Engineer: The target is oxepin-CoA hydrolase / 3-oxo-5,6-dehydrosuberyl-CoA semialdehyde dehydrogenase: MRAIPFDVNDSELRETFFRRRLFEAILPLHAGTRPRWGRMTAQQMIEHLLWAFELSNGEAEVECSIPEPQRHSLKVFLYDNRPTPREFMNPVLTAGLPPLRHKGLAEATASLRVEADRFIQQASANPDATHTHPVFGPIAMEEWARSHFKHAYHHLLQFGLIGGE

The starting nanobody, numbered sequentially along its chain, is: QVQLQESGGGLVQAGGSLRLSCAASGTIYSLDVMGWYRQAPGKEREFVATISRDGNTIYADSVKGRFTISRDNAKNTVYLQMNSLKPEDTAVYYCAVNRLLGRGLFGFLAYWGQGTQVTVSS

Folding the sequences together gives this model.
Amino acid sequence: MRAIPFDVNDSELRETFFRRRLFEAILPLHAGTRPRWGRMTAQQMIEHLLWAFELSNGEAEVECSIPEPQRHSLKVFLYDNRPTPREFMNPVLTAGLPPLRHKGLAEATASLRVEADRFIQQASANPDATHTHPVFGPIAMEEWARSHFKHAYHHLLQFGLIGGE
Amino acid sequence: QVQLQESGGGLVQAGGSLRLSCAASGTIYSLDVMGWYRQAPGKEREFVATISRDGNTIYADSVKGRFTISRDNAKNTVYLQMNSLKPEDTAVYYCAVNRLLGRGLFGFLAYWGQGTQVTVSS
């Protein structure tokens, strides 16, 4: 089982992850791959990651309903290396995932690669650009990179695509 | 259900110090975030400082270097050490616990204390 170095505070690890390690890790993923916990399908997981990159790239929009002062408190999660505990994944809480957007997993993965590459390019070219995160409100590209790394790492663990160390 | 009780407020002269405490009762999850907020008369409630269970902290710019947040996980208590107090720090200070449900996909809960008055005289 492949391991990926993880430190959300290390910019080189984040960039190497988006350029290469994420996509190497998902190579064994197929439509029937089951998560180790929760009810998300493989394609739902890929499209969930895709949507997050679309938000950071300004290609989709969302509102943050969390009051502005409390968004500051929640940002501690962007700097925290603790893995998300499995115990917080309630199947009832995940039942509201949106309908699939792609014909199949291969197309969804191709779209994810395009948007991850766009994110890398935009983060380098305009690091101060902000786009709204559903939990944190408007955040700049470095905070988006932290979010993407932590988010994708969690789902790779969920689907058994990487080892937990 | 979480209940919060603040203490330590009062009247102090500019340049002085106060230490606020906030004890939480009930179940505190490992990903819950505790923090301090304040509200002066006629103003919106604003963020002051926050601390995660692992000790990660964020401060508002207006208090950075003067205020220190800490927590005692065994007692589920957070503290706010306020040094070099200024009249503009006068406010009701609120403790809060912030809890994400389903990583924010399914909502957000905030538990608030009753508040404690801090008054800084010139």
């Amino acid at each position: 089982m492949r391991a990926i170095p993880f430190d959300v505070n290390d910019s080189e690890l984040r960039e190497t992850f988006f350029r290469r390690r994420l996509f190497e890790a998902i190579l064994p993923l197929h439509a029937g791959t089951r998560p180790r916990w929760g009810r998300m399908t493989a394609q739902q997981m890929i499209e969930h990651l895709l949507w997050a990159f679309e938000l950071s790239n300004g290609e989709a929009e969302v509102e943050c309903s969390i009051p502005e002062p409390q968004r500051h408190s929640l940002k501690v999660f962007l700097y925290d290396n603790r893995p998300t505990p499995r115990e917080f994944m309630n199947p009832v809480l995940t039942a509201g995932l949106p309908p699939l957007r792609h014909k199949g997993l291969a197309e969804a993965t191709a779209s994810l690669r395009v948007e991850a590459d766009r994110f890398i390019q935009q983060a380098s070219a305009n690091p101060d650009a902000t786009h709204t995160h559903p939990v944190f409100g408007p955040i700049a590209m470095e905070e988006w990179a932290r979010s993407h790394f932590k988010h994708a790492y969690h789902h790779l663990l969920q689907f058994g695509l990487i080892g937990g160390e | 259900q979480v209940q919060l009780q603040e203490s330590g407020g009062g009247l102090v002269q500019a340049g002085g110090s106060l230490r606020l405490s906030c004890a939480a009762s009930g179940t505190i999850y490992s990903l819950d975030v505790m923090g301090w907020y304040r509200q002066a008369p006629g103003k919106e409630r604003e963020f002051v400082a926050t601390i995660s269970r692992d000790g990660n902290t964020i401060y508002a710019d207006s208090v950075k270097g003067r205020f220190t947040i800490s927590r005692d996980n065994a007692k589920n208590t957070v503290y706010l050490q306020m040094n070099s107090l200024k009249p503009e720090d006068t406010a009701v200070y609120y403790c809060a616990v912030n809890r994400l449900l389903g990583r924010g996909l399914f909502g957000f809960l905030a538990y608030w204390g009753q508040g404690t008055q801090v008054t800084v005289s010139s």

Analyst: All structures and binding outcomes here are computed predictions, not measurements.

Engineer: What does N56T do in the first round?

Analyst: Asn56, in the binder's CDR2, only grazes the target's Val76, Tyr79 and Asp80. With threonine, the modelled interaction gets stronger, and the mutation is kept. Thr56 rests against Tyr79, although binder Val33 loses touch with target Ser73. Threonine's methyl group probably suits the aromatic ring better than a polar amide does.

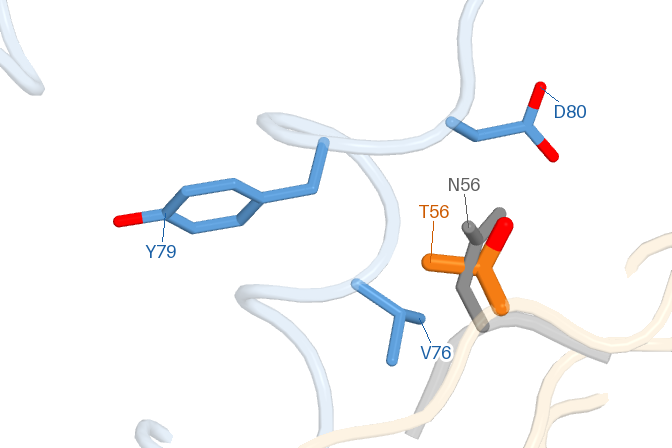
N56T beside target Val76, Tyr79 and Asp80, with the old side chain gray, the new one orange and target residues blue. Here and below, any dashes link polar atoms that lie close in one sampled model; the text goes by what most predictions agree on, which may be fewer bonds.

Engineer: What about adding L31N/D54S/F106V?

Analyst: In CDR1, Leu31 lies against target Phe77, Pro85, Glu87 and Phe88. In CDR2, Asp54 forms a salt bridge with target Arg82 but sits near the negative Asp80. Phe106 in CDR3 has no stable partner. The trio is predicted to boost binding and joins N56T in the best design so far.

Asn31 retains Phe77 and Pro85, and Val106 meets target Thr94. Ser54 still touches Arg82, and both it and binder Ser52 now hydrogen-bond to Asp80. Relieving charge repulsion plausibly outweighs the lost salt bridge, but no single mutation can take the credit.

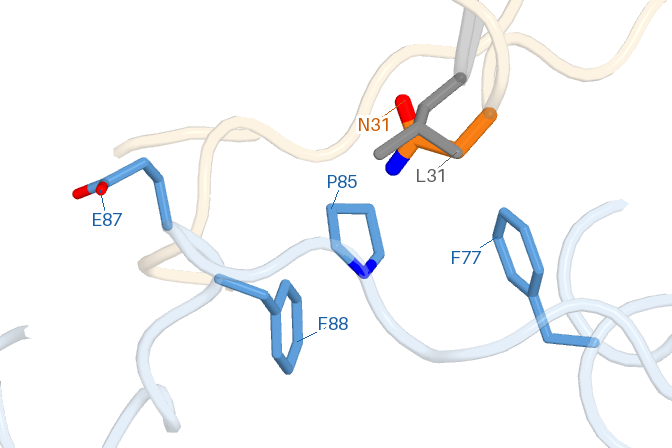
L31N with target Phe77, Pro85, Glu87 and Phe88.

Engineer: How does S52T compare with that design?

Analyst: Ser52 in CDR2 touches target Val76 and hydrogen-bonds to Asp80. Predicted binding is about the same, so serine stays. Threonine preserves both interactions and packs against Asp80, while binder Thr50 gains contact with Val76 and binder Thr56 hydrogen-bonds to Asp80. The shared hydroxyl may be what matters, as the extra contacts bring no evident benefit.

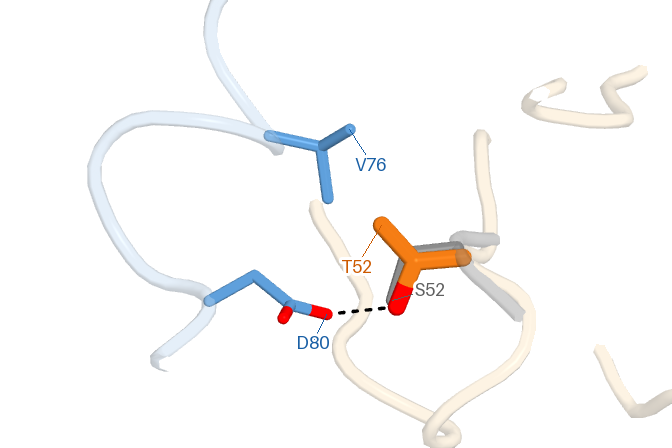
S52T with target Val76 and Asp80.

Engineer: And V33I, in CDR1?

Analyst: Val33 sits against Val76 and Phe77 on a target helix. This variant is expected to be a weaker binder. Isoleucine touches the same residues, but binder Leu100 loses target Phe88. The space may already fit valine closely, so that an extra carbon disturbs packing nearby.

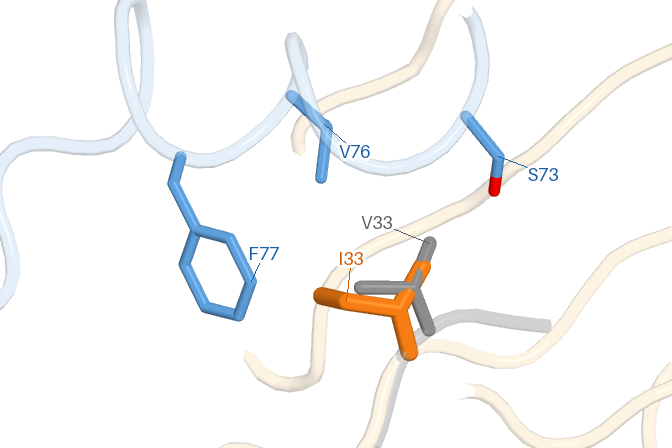
V33I with target Ser73, Val76 and Phe77.

Engineer: What happens with N31F/T56R/F108V?

Analyst: Asn31 contacts target Phe77 and Pro85, and Thr56 now covers target Val76, Tyr79 and Asp80. Phe108 in CDR3 spans target Ile66, Pro67, Gln70 and Leu74. The variant is far less likely to bind, by the model, and has no reliable placement from which to read contacts. Shrinking Phe108 could remove valuable packing, though either larger replacement could also crowd the interface.

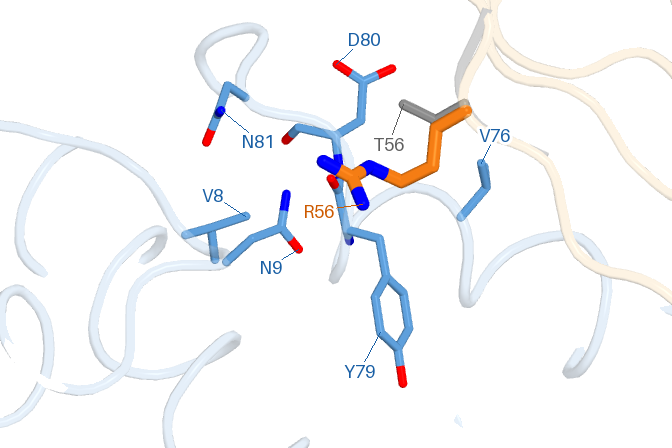
T56R with target Val76, Tyr79, Asp80 and Asn81.

Engineer: What does removing a side chain with L105G do?

Analyst: Leu105 in CDR3 just brushes target Pro91 and Thr94. The modelled interaction is essentially unchanged, and leucine is retained. Glycine makes no lasting contact, which suggests the leucine contributes little.

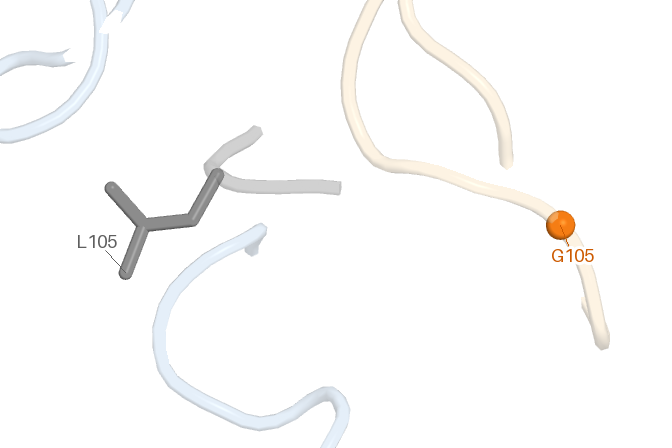
L105G in the binder.

Engineer: And introducing a charge with V33R?

Analyst: This again replaces the valine facing target Val76 and Phe77. It is predicted to weaken binding sharply, leaving the binder's position uncertain. A long, charged side chain probably fits poorly against that hydrophobic patch, where even isoleucine seems too large.

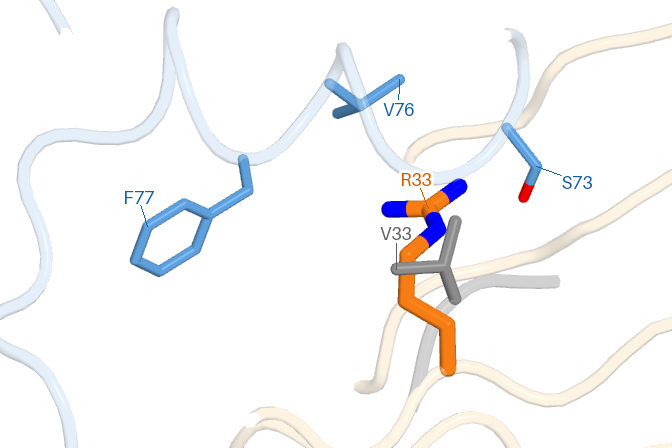
V33R with target Ser73, Val76 and Phe77.

Engineer: How does T56Y fare?

Analyst: Thr56 lies against target Val76, Tyr79 and Asp80. Expected binding holds level, so threonine stays. Tyr56 keeps Val76 and Tyr79 but not Asp80. Binder Ile58 also loses Tyr79, and binder Asn98 loses its hydrogen bond to target Ser73. A ring apparently fits here, with its packing perhaps offsetting those losses.

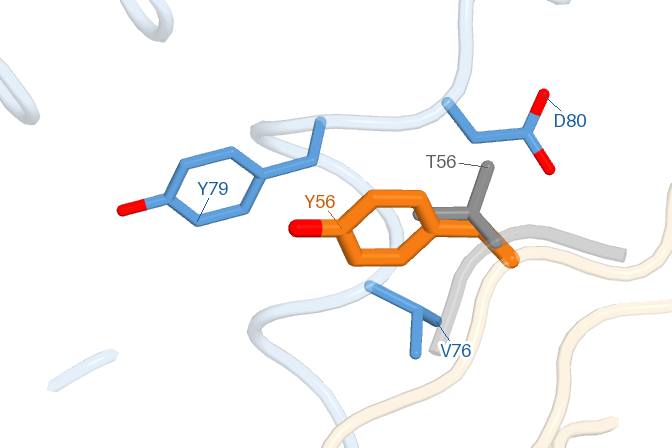
T56Y with target Val76, Tyr79 and Asp80.

Engineer: What about G104W in CDR3?

Analyst: Gly104 makes only glancing contact with target Met89. The modelled interaction gets much weaker. Tryptophan reaches target Leu74, Phe77, Pro85, Phe88 and Phe136, but the binder shifts. Its Asn31, Ser54 and Thr56 lose their packing against target Phe77, Arg82 and Asp80, respectively. The bulky ring seems to gain its hydrophobic contacts at the expense of CDR1 and CDR2.

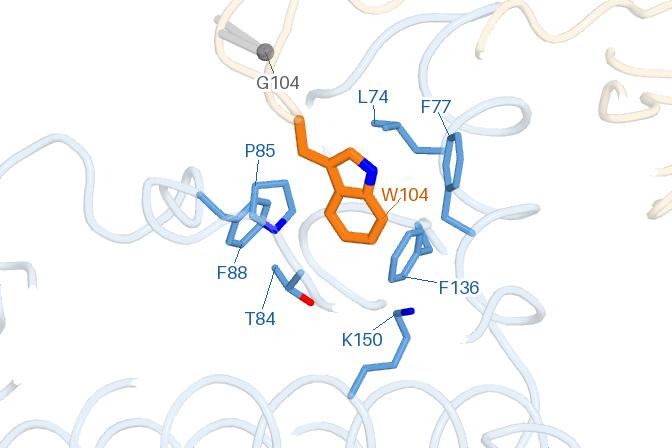
G104W with target Leu74, Phe77, Pro85, Phe88 and Phe136.

Engineer: What comes of S30D/R103G/G107K?

Analyst: Ser30 in CDR1 has a backbone hydrogen bond to target Arg82. In CDR3, Arg103 skims target Met89, and Gly107 has no consistent partner. Binding is predicted to change little, and none of these is adopted. Asp30 keeps the backbone bond, Gly103 still skims Met89, and Lys107 finds no regular contact. The charge changes are probably tolerated because these side chains hardly engage the target.

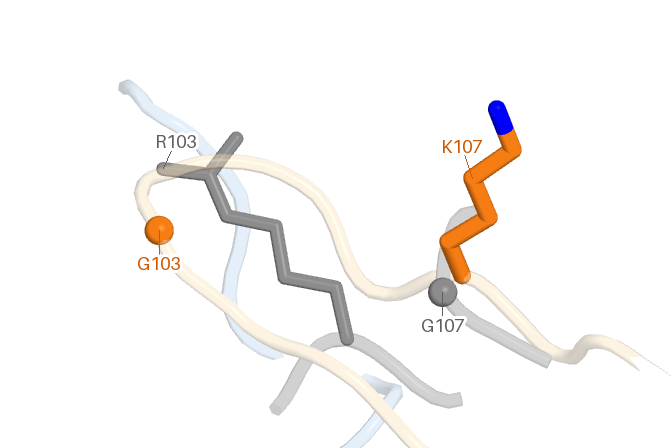
R103G and G107K in the binder.

Engineer: And the aromatic set S30Y/I58F/A110W?

Analyst: Ser30 has that backbone bond, Ile58 in CDR2 rests on target Lys75, Val76 and Tyr79, and Ala110 in CDR3 lightly touches target Gln70. Together the mutations are predicted to diminish binding greatly. No dependable bound arrangement emerges. Large rings at 58 or 110 might crowd the target helix, but their effects cannot be separated from that of Tyr30.

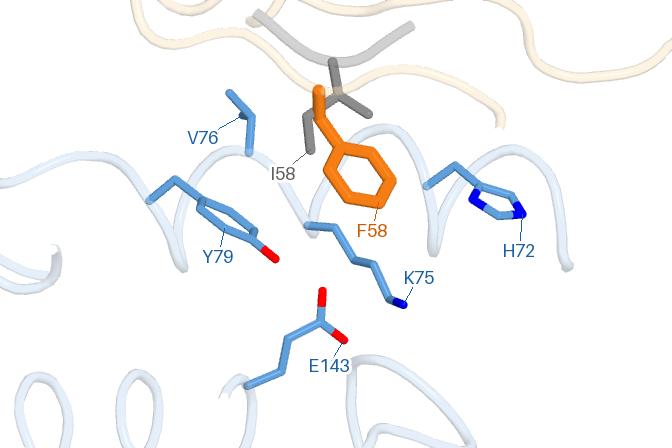
I58F with target His72, Lys75, Val76 and Tyr79.

Engineer: Where does S52K/S54R/F108Y lead?

Analyst: Both serines hydrogen-bond to target Asp80, with Ser52 also touching Val76 and Ser54 touching Arg82. Phe108 covers the target patch around Ile66 and Leu74. This is expected to be a much weaker binder, and its contacts cannot be assigned with confidence. Positive charges might seem suited to Asp80, but long side chains may not fit where serines do, and Arg82 could repel them. The hydroxyl added at 108 is another possible cause.

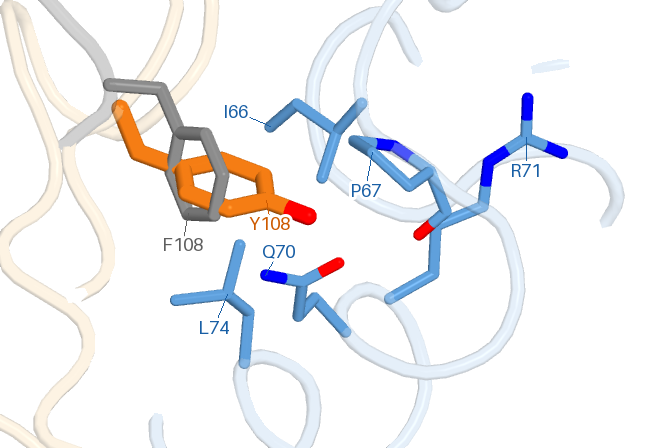
F108Y with target Ile66, Pro67, Gln70 and Leu74.

Engineer: What does G102T do?

Analyst: Gly102 in CDR3 sits at the fringe of target Glu87, Phe88 and Met89. The variant is about as likely to bind, by the model, so glycine remains. Thr102 only grazes Phe88 and Met89, while binder Thr50 picks up target Val76. There seems to be room at 102 but little to grip.

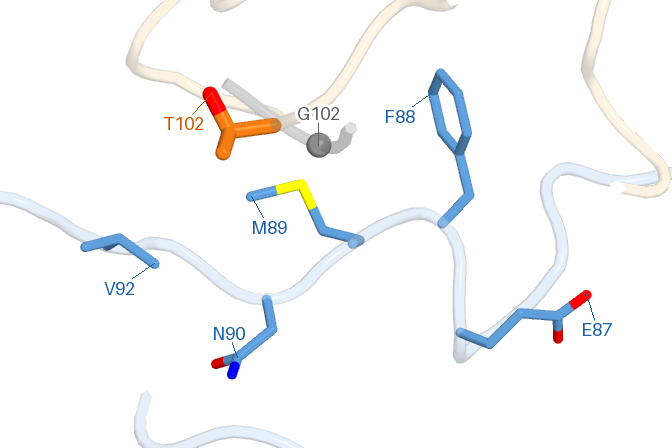
G102T with target Glu87, Phe88 and Met89.

Engineer: And T50H/S52R/G102W?

Analyst: Thr50 in CDR2 packs against target Ser73 and hydrogen-bonds to it. Ser52 engages target Val76 and Asp80, while Gly102 is peripheral. The combination is predicted to weaken binding severely, with no trustworthy placement on the target. Enlarging small residues that face the helix is a plausible cause, although the tryptophan may contribute.

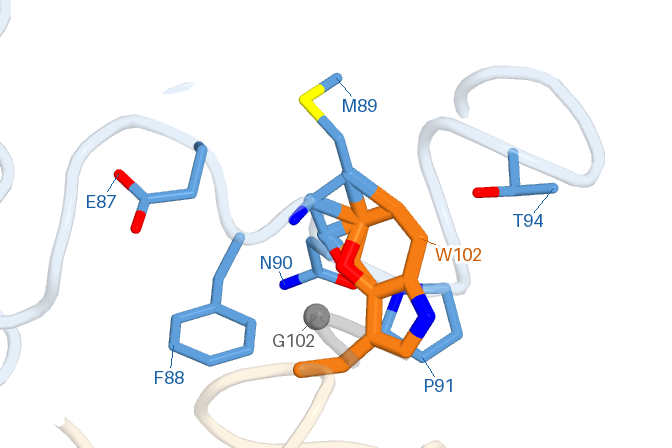
G102W with target Glu87, Phe88, Met89 and Pro91.

Engineer: How about G102H alone?

Analyst: It replaces the same glycine near target Glu87, Phe88 and Met89. The modelled interaction stays comparable, and the best design so far stands. Histidine forms no persistent contact, so it may simply point into solvent.

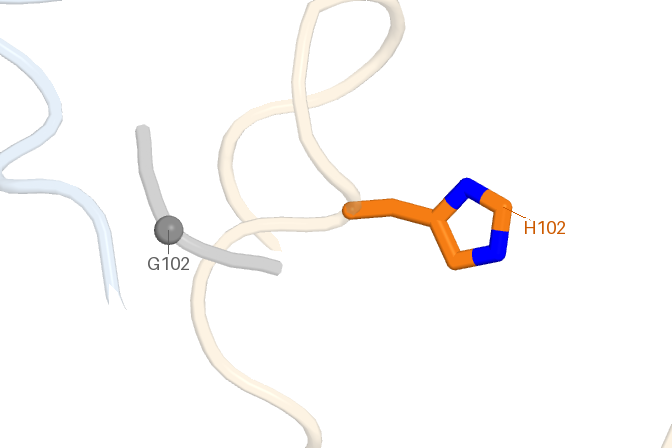
G102H in the binder.

Engineer: What is the prediction for R53Y/N98R/R103L?

Analyst: Arg53 in CDR2 and Arg103 in CDR3 scarcely reach target Arg82 and Met89, respectively. Asn98 in CDR3 contacts target Gln70 and hydrogen-bonds to Ser73. The model makes this variant much less likely to bind and gives it no clear position. Replacing a compact hydrogen-bonding residue at 98 with arginine is a reasonable suspect, but this round does not isolate it.

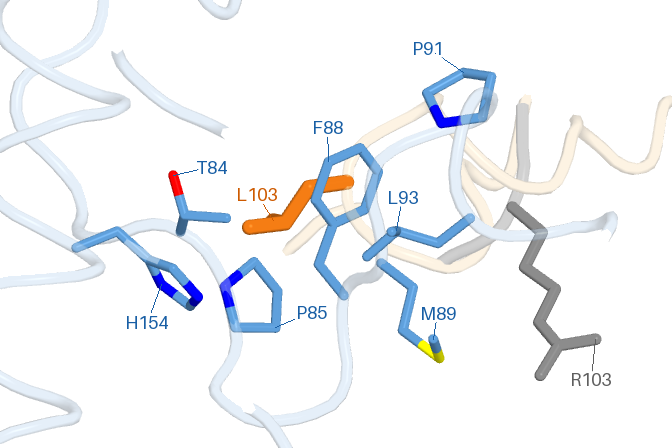
R103L with target Pro85, Phe88, Met89 and Pro91.

Engineer: What about V33P/S52D/L105F?

Analyst: Val33 meets target Val76 and Phe77, Ser52 meets target Val76 and Asp80, and Leu105 brushes target Pro91 and Thr94. The modelled interaction gets far weaker.

Pro33 keeps only Val76, and Phe105 rests on Thr94. Asp52 retains Val76 and forms a salt bridge with target Arg82, but puts a negative charge beside Asp80. Binder Thr56 loses Asp80, and framework residues Tyr37 and Phe47 lose target Gln70 and Ser73, respectively. Repulsion like that suspected for the original Asp54 may combine with poorer packing at 33, though the causes are entangled.

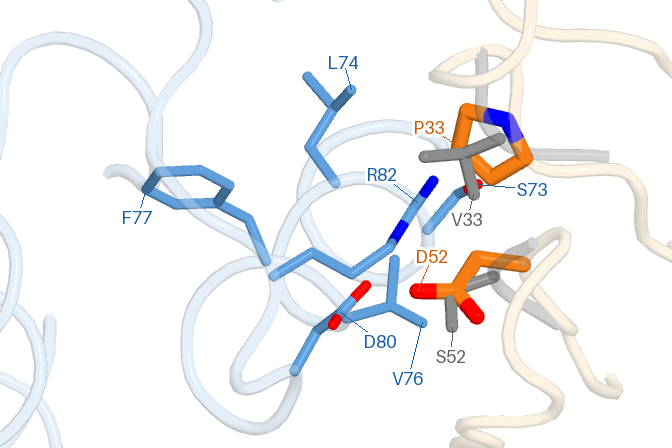
S52D and V33P with target Val76, Phe77, Asp80 and Arg82.

Engineer: And T56S?

Analyst: Thr56 contacts target Val76, Tyr79 and Asp80. Removing its methyl group is predicted to diminish binding. Ser56 touches and hydrogen-bonds to Asp80 but gives up Val76 and Tyr79, although binder Thr50 gains Val76. Packing against Tyr79 looks like the useful feature, since threonine and tyrosine provide it while serine and asparagine provide little or none.

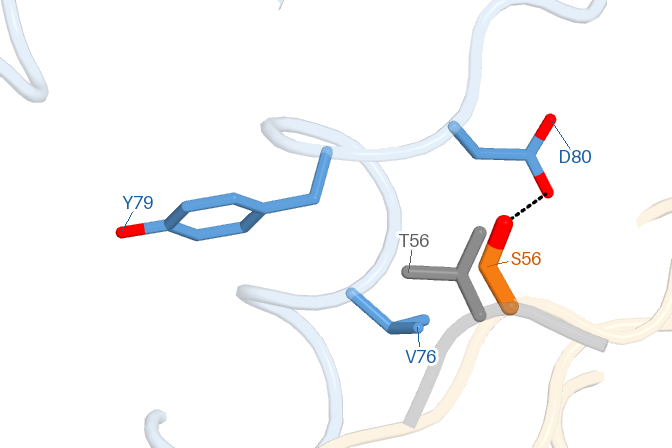
T56S with target Val76, Tyr79 and Asp80.

Engineer: Which design is best overall?

Analyst: The one from the second round, carrying L31N/D54S/N56T/F106V. It is expected to be a much stronger binder than the starting nanobody, with moderate confidence in its predicted interface. Its sequence is: QVQLQESGGGLVQAGGSLRLSCAASGTIYSNDVMGWYRQAPGKEREFVATISRSGTTIYADSVKGRFTISRDNAKNTVYLQMNSLKPEDTAVYYCAVNRLLGRGLVGFLAYWGQGTQVTVSS

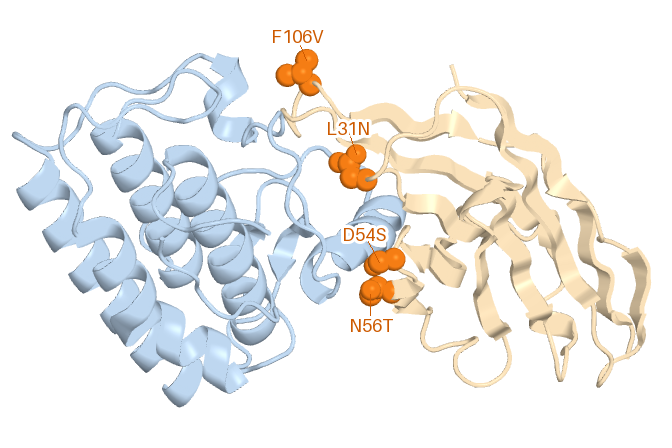
The final complex, with the target pale blue, the binder pale orange and side chains that differ from the start as orange spheres.

Engineer: So what does this target want from a binder?

Analyst: The predictions favor a close fit along the target's helical stretch from Pro69 to Tyr79. The binder's Val33, Ile58, Leu100 and Phe108 supply hydrophobic packing, supported by framework Tyr37, Phe47 and Trp112. Valine is preferred at 33, and position 56 does best with a side chain that reaches target Tyr79, such as threonine or tyrosine.

They also favor compact, neutral polar residues: binder Thr50 and Asn98 for target Ser73, and serine or threonine at 52 with serine at 54 for target Asp80. That evidence comes mostly from combined mutations, as does the support for binder Asn31 and Val106.

Binder positions 30, 102, 103, 105 and 107 accept some changes without predicted gain. The model disfavors enlarging Val33 or placing tryptophan at 104 and, less certainly, putting negative charge beside target Asp80 or long, charged side chains in place of the binder's small hydrogen-bonding residues.